# Editing an antibody Fv against a HigA-family antidote protein

A protein surface that mixes acidic, basic and nonpolar side chains poses a chemical problem: a binder must cover the oily parts while compensating the polar groups it strips of water. Here that surface spans helices and a connecting loop of a HigA-family addiction module antidote protein from Bacillota, and the binder is an antibody Fv. All structures and binding outcomes below are computed, not measured.

Target sequence: MKSNHDISAIPPETVIWEQIRMHNMKKEEFTDRMFLSKENADSLLNGKMKLTYDIALRLKHVFGNSTDFWLNLESAYRKNKSELFK

Starting design: VH: QVQLKESGPGLVAPSQSLSITCTVSGFSLTEYLVHWVRQPPGKGLEWLGVIKRFGAKAYNSALMSRVSISKDNSKSQVFLKMKSLQTDDTAMYYCARSEGKYWGEGGTMLYWGQGTSVTVSS VL: QAVVTQESALTTSPGETVTLTCRSSTGAVTTSNYANWVQEKPDHLFTGLIGGTSNRAPGVPARFSGSLIGDKAALTITGAQTEDEAIYFCALYYSITIVFGGGTKLTVL

Predicted structure:
Amino acid sequence: MKSNHDISAIPPETVIWEQIRMHNMKKEEFTDRMFLSKENADSLLNGKMKLTYDIALRLKHVFGNSTDFWLNLESAYRKNKSELFK
Amino acid sequence: QVQLKESGPGLVAPSQSLSITCTVSGFSLTEYLVHWVRQPPGKGLEWLGVIKRFGAKAYNSALMSRVSISKDNSKSQVFLKMKSLQTDDTAMYYCARSEGKYWGEGGTMLYWGQGTSVTVSS
Amino acid sequence: QAVVTQESALTTSPGETVTLTCRSSTGAVTTSNYANWVQEKPDHLFTGLIGGTSNRAPGVPARFSGSLIGDKAALTITGAQTEDEAIYFCALYYSITIVFGGGTKLTVL
Repeated sequence: MKSNHDISAIPPETVIWEQIRMHNMKKEEFTDRMFLSKENADSLLNGKMKLTYDIALRLKHVFGNSTDFWLNLESAYRKNKSELFK
Repeated sequence: QVQLKESGPGLVAPSQSLSITCTVSGFSLTEYLVHWVRQPPGKGLEWLGVIKRFGAKAYNSALMSRVSISKDNSKSQVFLKMKSLQTDDTAMYYCARSEGKYWGEGGTMLYWGQGTSVTVSS
Repeated sequence: QAVVTQESALTTSPGETVTLTCRSSTGAVTTSNYANWVQEKPDHLFTGLIGGTSNRAPGVPARFSGSLIGDKAALTITGAQTEDEAIYFCALYYSITIVFGGGTKLTVL
């Protein structure tokens, strides 16, 4: 259930995996297109990396959507996560 | 035995386009990255761009409006195209293979071709 | 546009230890710059030595090592040999692009 005040708790890596599936992309191809090392791709896909502006720009190049879409997804997730641990 | 060999036109008139072919052997273009690098006479190296295993590309930001890289995996060939050449595009042009299959991770531009000389002169 | 800076020339002697450095105009060099070292010998003979800051390429002699020292990437040759006389280029990764340094001419006397 979503509301206008409910900042999505969807982890950014969940959205990234959905995009990988929708584009019929293998993890190895995603890593290649993102210009990532194997280690950094694993970190990103396992939710252990912040979506910096640089990463958001790469995600835009690979999947589309705006850079702001990716950055807002990260911001909303981090805000929601921080509130849960207060 | 890993080998790369560049083949280009040698001489190009100003404002014309350049096409150079890098023919590779001893490895598959689906498993390694290929970079293009040039060296003007008496100067250092300038990275031009890369084409990766699945066809993703990146270019030197100062040159990206003029540079295009492509490949044909089945022919073991990588192509460099540059347009609007000027005399300061005179250089040795090299293709170089990555050490491994991932961007940056653990690898260098390990194997280089012998280079092909391109002179831009009227 | 980032500028990568190296010593223009260094002189050493056989058996000595020499360190070449590689500086970034954007700040301290980190492991995210994947510092690379490439050797040029006469007649445009290029080969890769070090990638990812410290990872020696196959077949490269153990006397070549890569590291970060202070804010710079470094190539150290421990026990330089006369065949190590060459030009050494560093390259730094900046996100999806690569920038070469100007190269260091190493003379071994």

Numbering is sequential along each chain and follows no antibody scheme. Each step edits the parent, meaning the best design so far.

Step 1. Heavy-chain T108P replaces a CDR-H3 threonine that has no steady target contact. Against the target, the T108P form is predicted to perform far worse than the parent, which is kept. The variant has no reliable modelled placement, so contacts cannot explain the result. Proline restricts the backbone and removes an amide hydrogen, which may disturb the loop's shape.

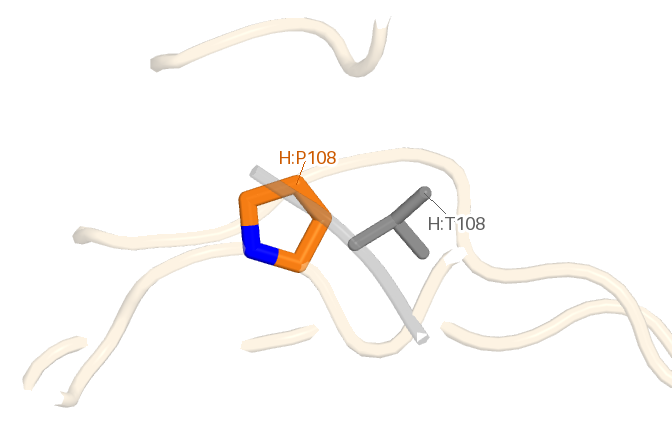
Heavy-chain T108P has no target residue near enough to draw; close-ups show old side chains in gray, new ones in orange and target residues in blue. In every panel, a dashed line is a polar contact in that particular model; the discussion ignores those that don't recur across predictions.

Step 2. Heavy-chain E105D shortens a CDR-H3 glutamate that rests against target Ser37 and hydrogen-bonds to the backbone of target Lys38. The computed outcome of E105D is a more stable complex, and this variant becomes the parent. Asp105 still meets Ser37, although this model lacks both the Lys38 bond and one from heavy-chain Lys52 to the target Asp32 backbone. The contacts do not explain the gain; perhaps a shorter acid costs less flexibility to hold in place.

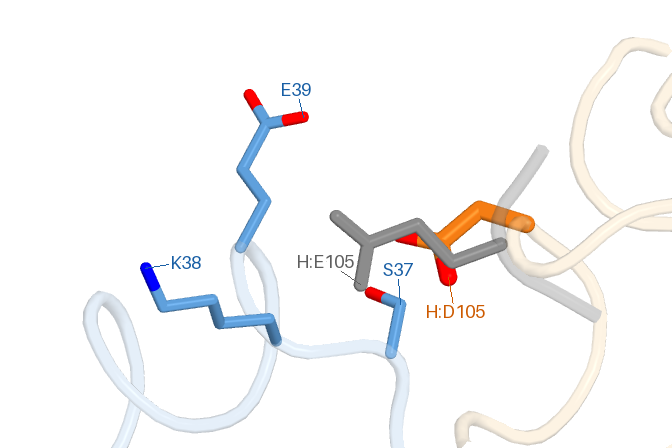
Heavy-chain E105D is shown with target Ser37, Lys38 and Glu39.

Step 3. Heavy-chain F54N replaces a CDR-H2 phenylalanine that lies across target Glu28, Glu29 and Asp32, its backbone hydrogen-bonding to Asp32. Judged against the parent, F54N confers greatly diminished predicted binding and is dropped. No dependable bound arrangement emerges. The ring probably covers the carbon portions of those acidic side chains in a way a small amide cannot.

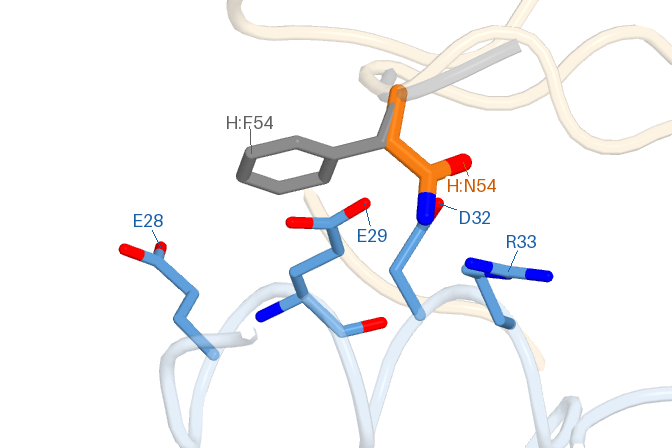
Heavy-chain F54N is overlaid on the parent's pose beside target Glu28, Glu29, Asp32 and Arg33.

Step 4. Light-chain I98A trims a CDR-L3 isoleucine that makes no persistent target contact. This variant's modelled binding is weaker than that of the parent, which stays. Ala98 makes no steady contact either, but heavy-chain Lys52 trades its salt bridge with target Asp32 for a hydrogen bond to that residue's backbone. The isoleucine may support the binding loops indirectly.

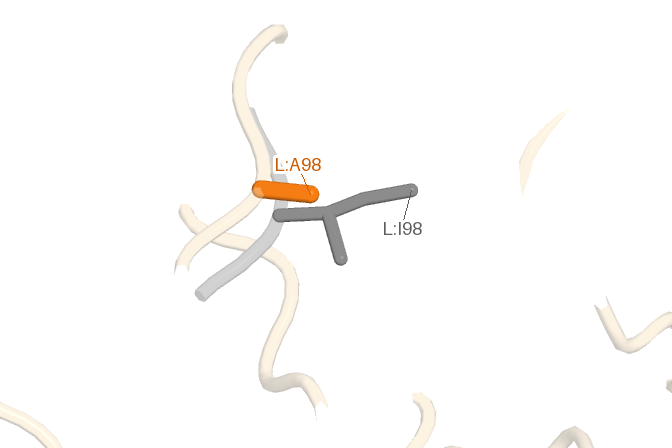
Light-chain I98A is shown with no target residue close enough to draw.

Step 5. Light-chain S95W replaces a CDR-L3 serine that hydrogen-bonds to target Asp54 and Arg58. The predicted effect is unfavorable for binding, so serine stays. Trp95 leans on Arg58 but makes neither bond. Packing also disappears between light-chain Ile96 and target Arg58, and between heavy-chain Arg53 and target Glu28. Added bulk seems a poor exchange for a well-placed hydroxyl.

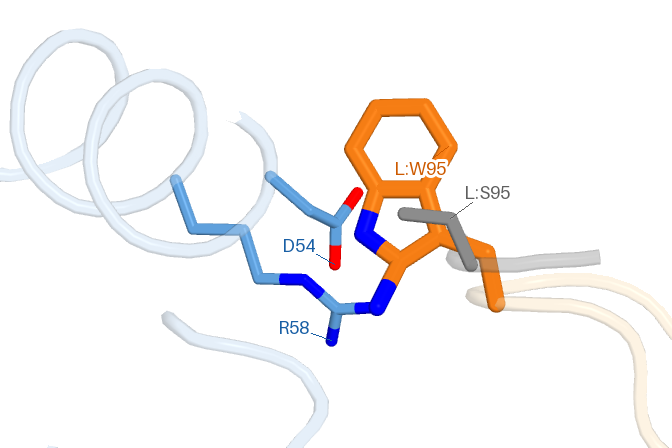
Light-chain S95W appears beside target Asp54 and Arg58.

Step 6. Heavy-chain K52Y changes a CDR-H2 lysine that touches target Asp32 and Phe35 and forms a salt bridge with Asp32. The K52Y form is expected to perform far worse against the target than the parent and is discarded. Its position on the target is too uncertain to read contacts from. A rigid ring may not fit where a slender lysine can bend.

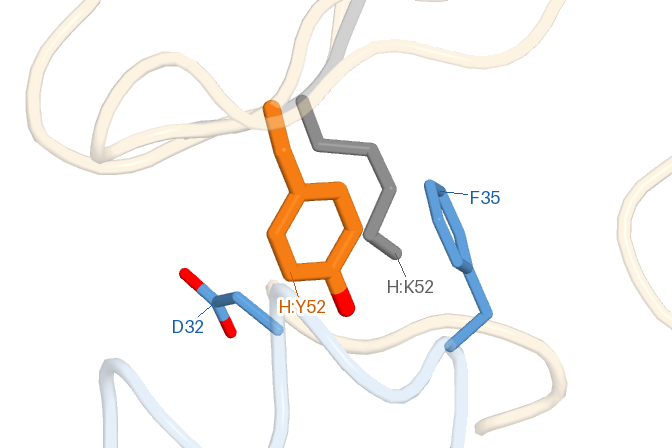
Heavy-chain K52Y is drawn with target Asp32 and Phe35.

Step 7. Heavy-chain L33G removes a CDR-H1 side chain with no lasting target contact. L33G is predicted to stabilize the complex, and it joins E105D in the parent. Gly33 has no steady contact itself, but heavy-chain Tyr102 now meets target Ser37, and heavy-chain Trp103 meets target Leu36. Removing the leucine plausibly gives CDR-H3 room to settle against the target loop.

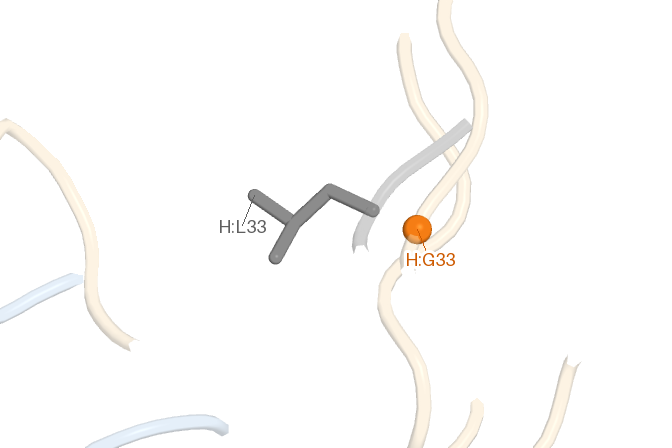
Heavy-chain L33G appears with no target residue within drawing range.

Step 8. Heavy-chain D105Q replaces the CDR-H3 aspartate, which in the current parent touches target Ser37 and does hydrogen-bond to the target Lys38 backbone. Relative to the parent, D105Q confers much poorer computed binding, so aspartate remains. Gln105 only grazes target Ser37, Lys38 and Glu39. A carboxylate probably engages this backbone better than a neutral amide, and the earlier comparison with glutamate suggests that shortness helps too.

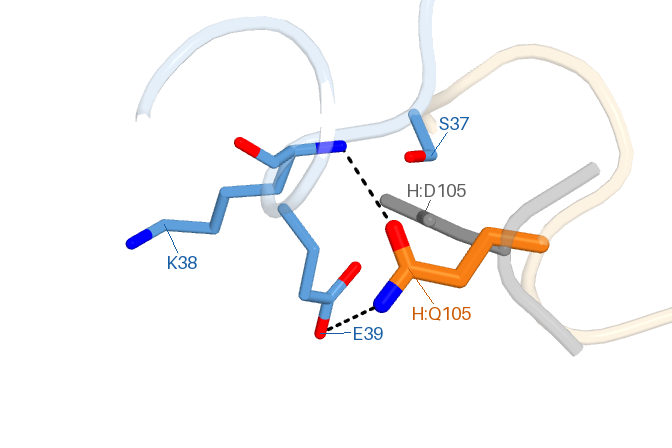
Heavy-chain D105Q is shown beside target Ser37, Lys38 and Glu39.

Step 9. Light-chain Y34K replaces a CDR-L1 tyrosine that hydrogen-bonds to target Asn40. The variant's predicted binding is weaker than the parent's, and it is set aside. Lys34 finds no steady target partner, and the two heavy-chain contacts gained in step 7 vanish. The tyrosine may both present a hydroxyl to the target and brace CDR-H3.

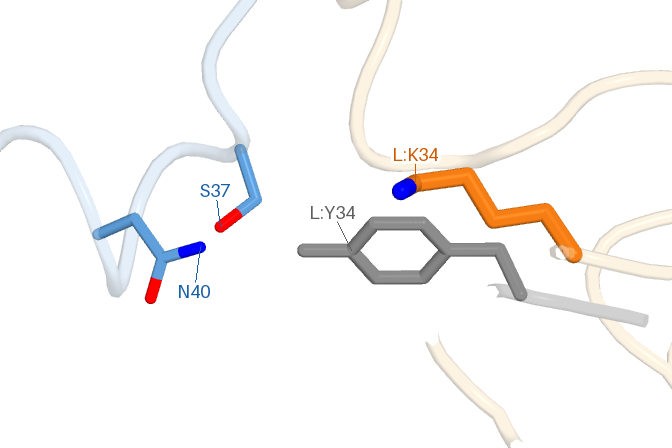
Light-chain Y34K is drawn with target Ser37 and Asn40.

Step 10. Light-chain S95Y again replaces the CDR-L3 serine bonded to target Asp54 and Arg58. Its modelled effect on binding is unfavorable, and the parent stands. Tyr95 rests against Asp54 without either hydrogen bond. Tyrosine has a hydroxyl but carries it much farther out, so both aromatic edits suggest that this charged pair suits a short polar group.

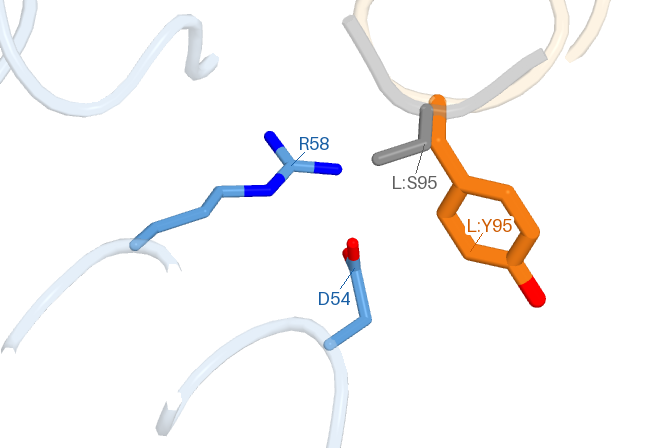
Light-chain S95Y appears with target Asp54 and Arg58.

Step 11. Heavy-chain A56V enlarges a CDR-H2 alanine that sits against target Arg33 and Phe35. Against the target, the A56V form performs far worse than the parent in the prediction and is dropped. Val56 touches the same residues, so the contacts alone do not explain the loss. Its branched side chain may crowd a close fit or strain the loop.

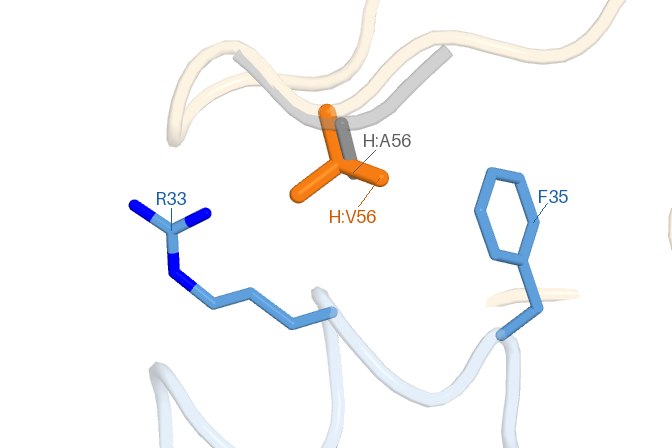
Heavy-chain A56V is shown with target Arg33 and Phe35.

Step 12. Heavy-chain L110V shortens a CDR-H3 leucine that lacks steady target contact. The computed outcome is a complex of about the same stability, and the parent keeps leucine. Val110 likewise has no regular target partner, and either nonpolar side chain seems adequate here.

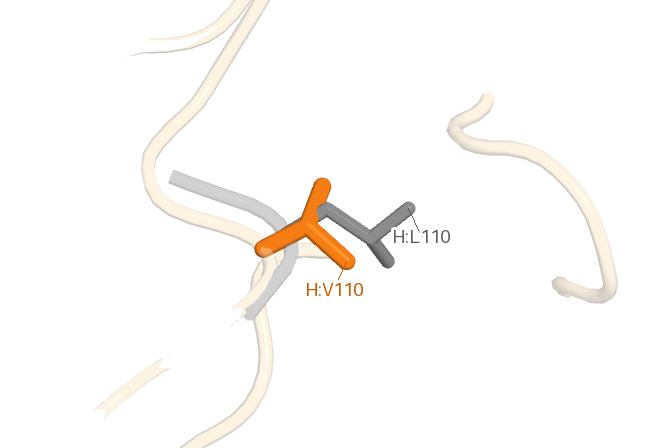
Heavy-chain L110V is shown with no target residue near enough to include.

Step 13. Light-chain I96N replaces a CDR-L3 isoleucine nestled against target Phe35 and Arg58. Judged against the parent, I96N confers sharply diminished predicted binding and is not kept. Asn96 holds neither contact, and light-chain Tyr34 loses its hydrogen bond to target Asn40. A polar amide is probably a poor partner for the phenyl ring and the arginine's hydrocarbon stem.

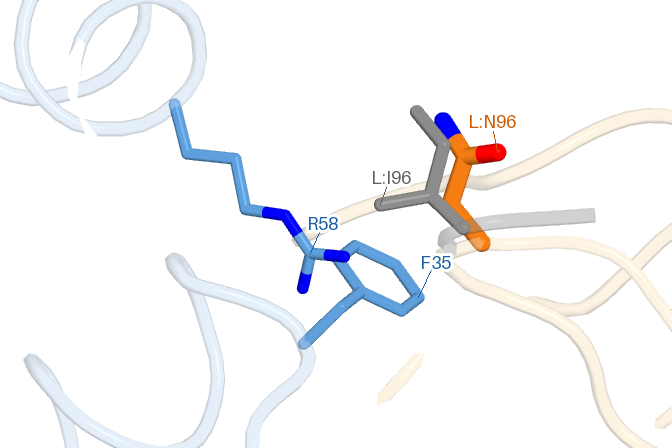
Light-chain I96N appears beside target Phe35 and Arg58.

Step 14. Heavy-chain K52T replaces the CDR-H2 lysine that contacts target Asp32 and Phe35 and pairs its charge with Asp32. This variant's modelled binding is stronger than the parent's, and the edit is carried forward. Thr52 touches both residues, with a hydrogen bond to Asp32 in place of the salt bridge. Heavy-chain Val50 now reaches target Phe35, and the heavy-chain Phe54 backbone bonds to target Arg33. Threonine, smaller than lysine or tyrosine, likely lets CDR-H2 fit more closely while still satisfying the acid.

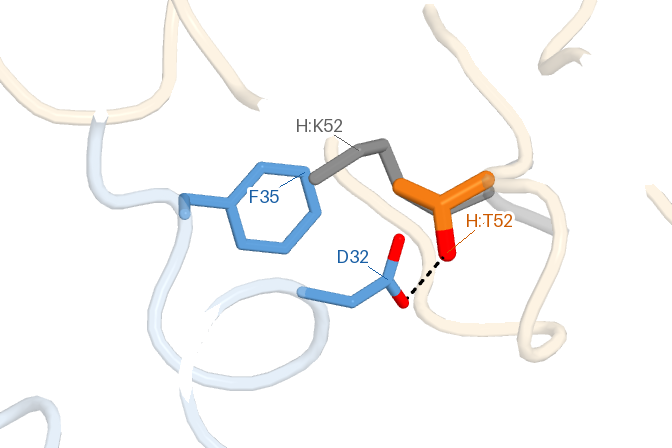
Heavy-chain K52T is drawn with target Asp32 and Phe35.

Step 15. Heavy-chain F54G replaces the CDR-H2 phenylalanine that covers target Glu28, Glu29 and Asp32 and bonds through its backbone to target Arg33. The predicted effect is unfavorable for binding, so phenylalanine stays. Gly54 makes only a backbone hydrogen bond to target Asp32, and heavy-chain Val50 loses target Phe35. As with asparagine, losing the ring's broad surface is the likely cost.

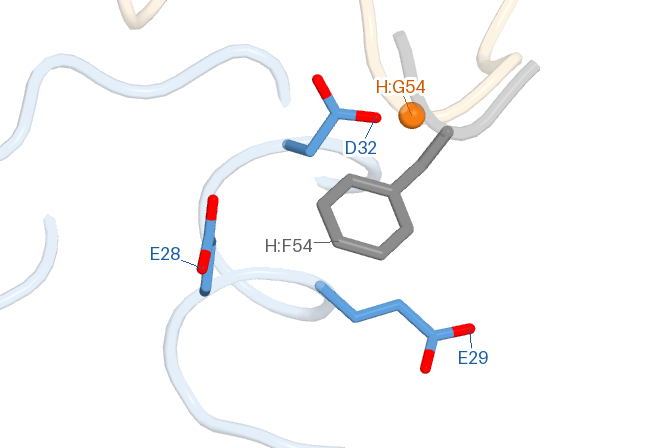
Heavy-chain F54G is shown beside target Glu28, Glu29 and Asp32.

The best design overall carries heavy-chain L33G+K52T+E105D with the light chain unchanged. It is predicted to bind far better than the starting design, and its interface is modelled with confidence.

Final design: VH: QVQLKESGPGLVAPSQSLSITCTVSGFSLTEYGVHWVRQPPGKGLEWLGVITRFGAKAYNSALMSRVSISKDNSKSQVFLKMKSLQTDDTAMYYCARSEGKYWGDGGTMLYWGQGTSVTVSS VL: QAVVTQESALTTSPGETVTLTCRSSTGAVTTSNYANWVQEKPDHLFTGLIGGTSNRAPGVPARFSGSLIGDKAALTITGAQTEDEAIYFCALYYSITIVFGGGTKLTVL

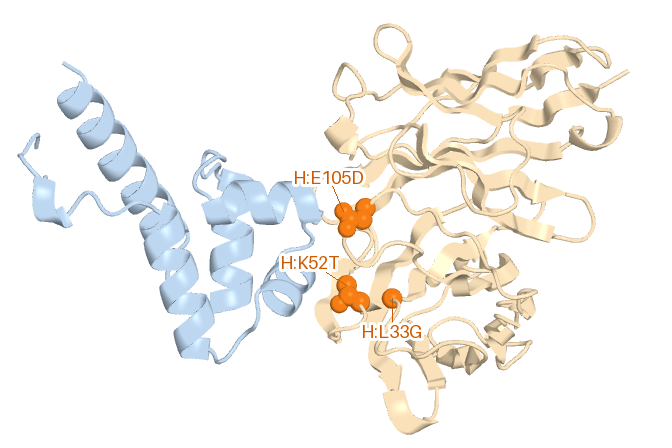
The whole final complex shows the target in pale blue, the binder in pale orange and the side chains that differ from the start as orange spheres.

The predictions favor a snug nonpolar surround for target Phe35, supplied by heavy-chain Val50, Ala56, Ala58 and Trp103 and light-chain Ile96. Along the acidic helix, they favor an aromatic ring at heavy-chain 54 and a compact hydrogen-bonding residue at heavy-chain 52, while heavy-chain Arg53 pairs with target Glu28.

From target Leu36 to Asn40, the preferred partners are a short acid at heavy-chain 105 and tyrosine at light-chain 34, alongside heavy-chain Tyr102 and Trp103, which seem to benefit from glycine at heavy-chain 33. Target Asp54 and Arg58 suit a small hydroxyl side chain at light-chain 95. Heavy-chain positions 50, 53, 58, 102 and 103 are never edited, so their roles rest on modelled contacts alone.

The predictions disfavor added bulk at heavy-chain 52 or 56 or light-chain 95, an amide at heavy-chain 105 or light-chain 96, and loss of the ring at heavy-chain 54 or light-chain 34. They also argue against proline at heavy-chain 108 and alanine at light-chain 98, positions that appear to matter without steadily touching the target.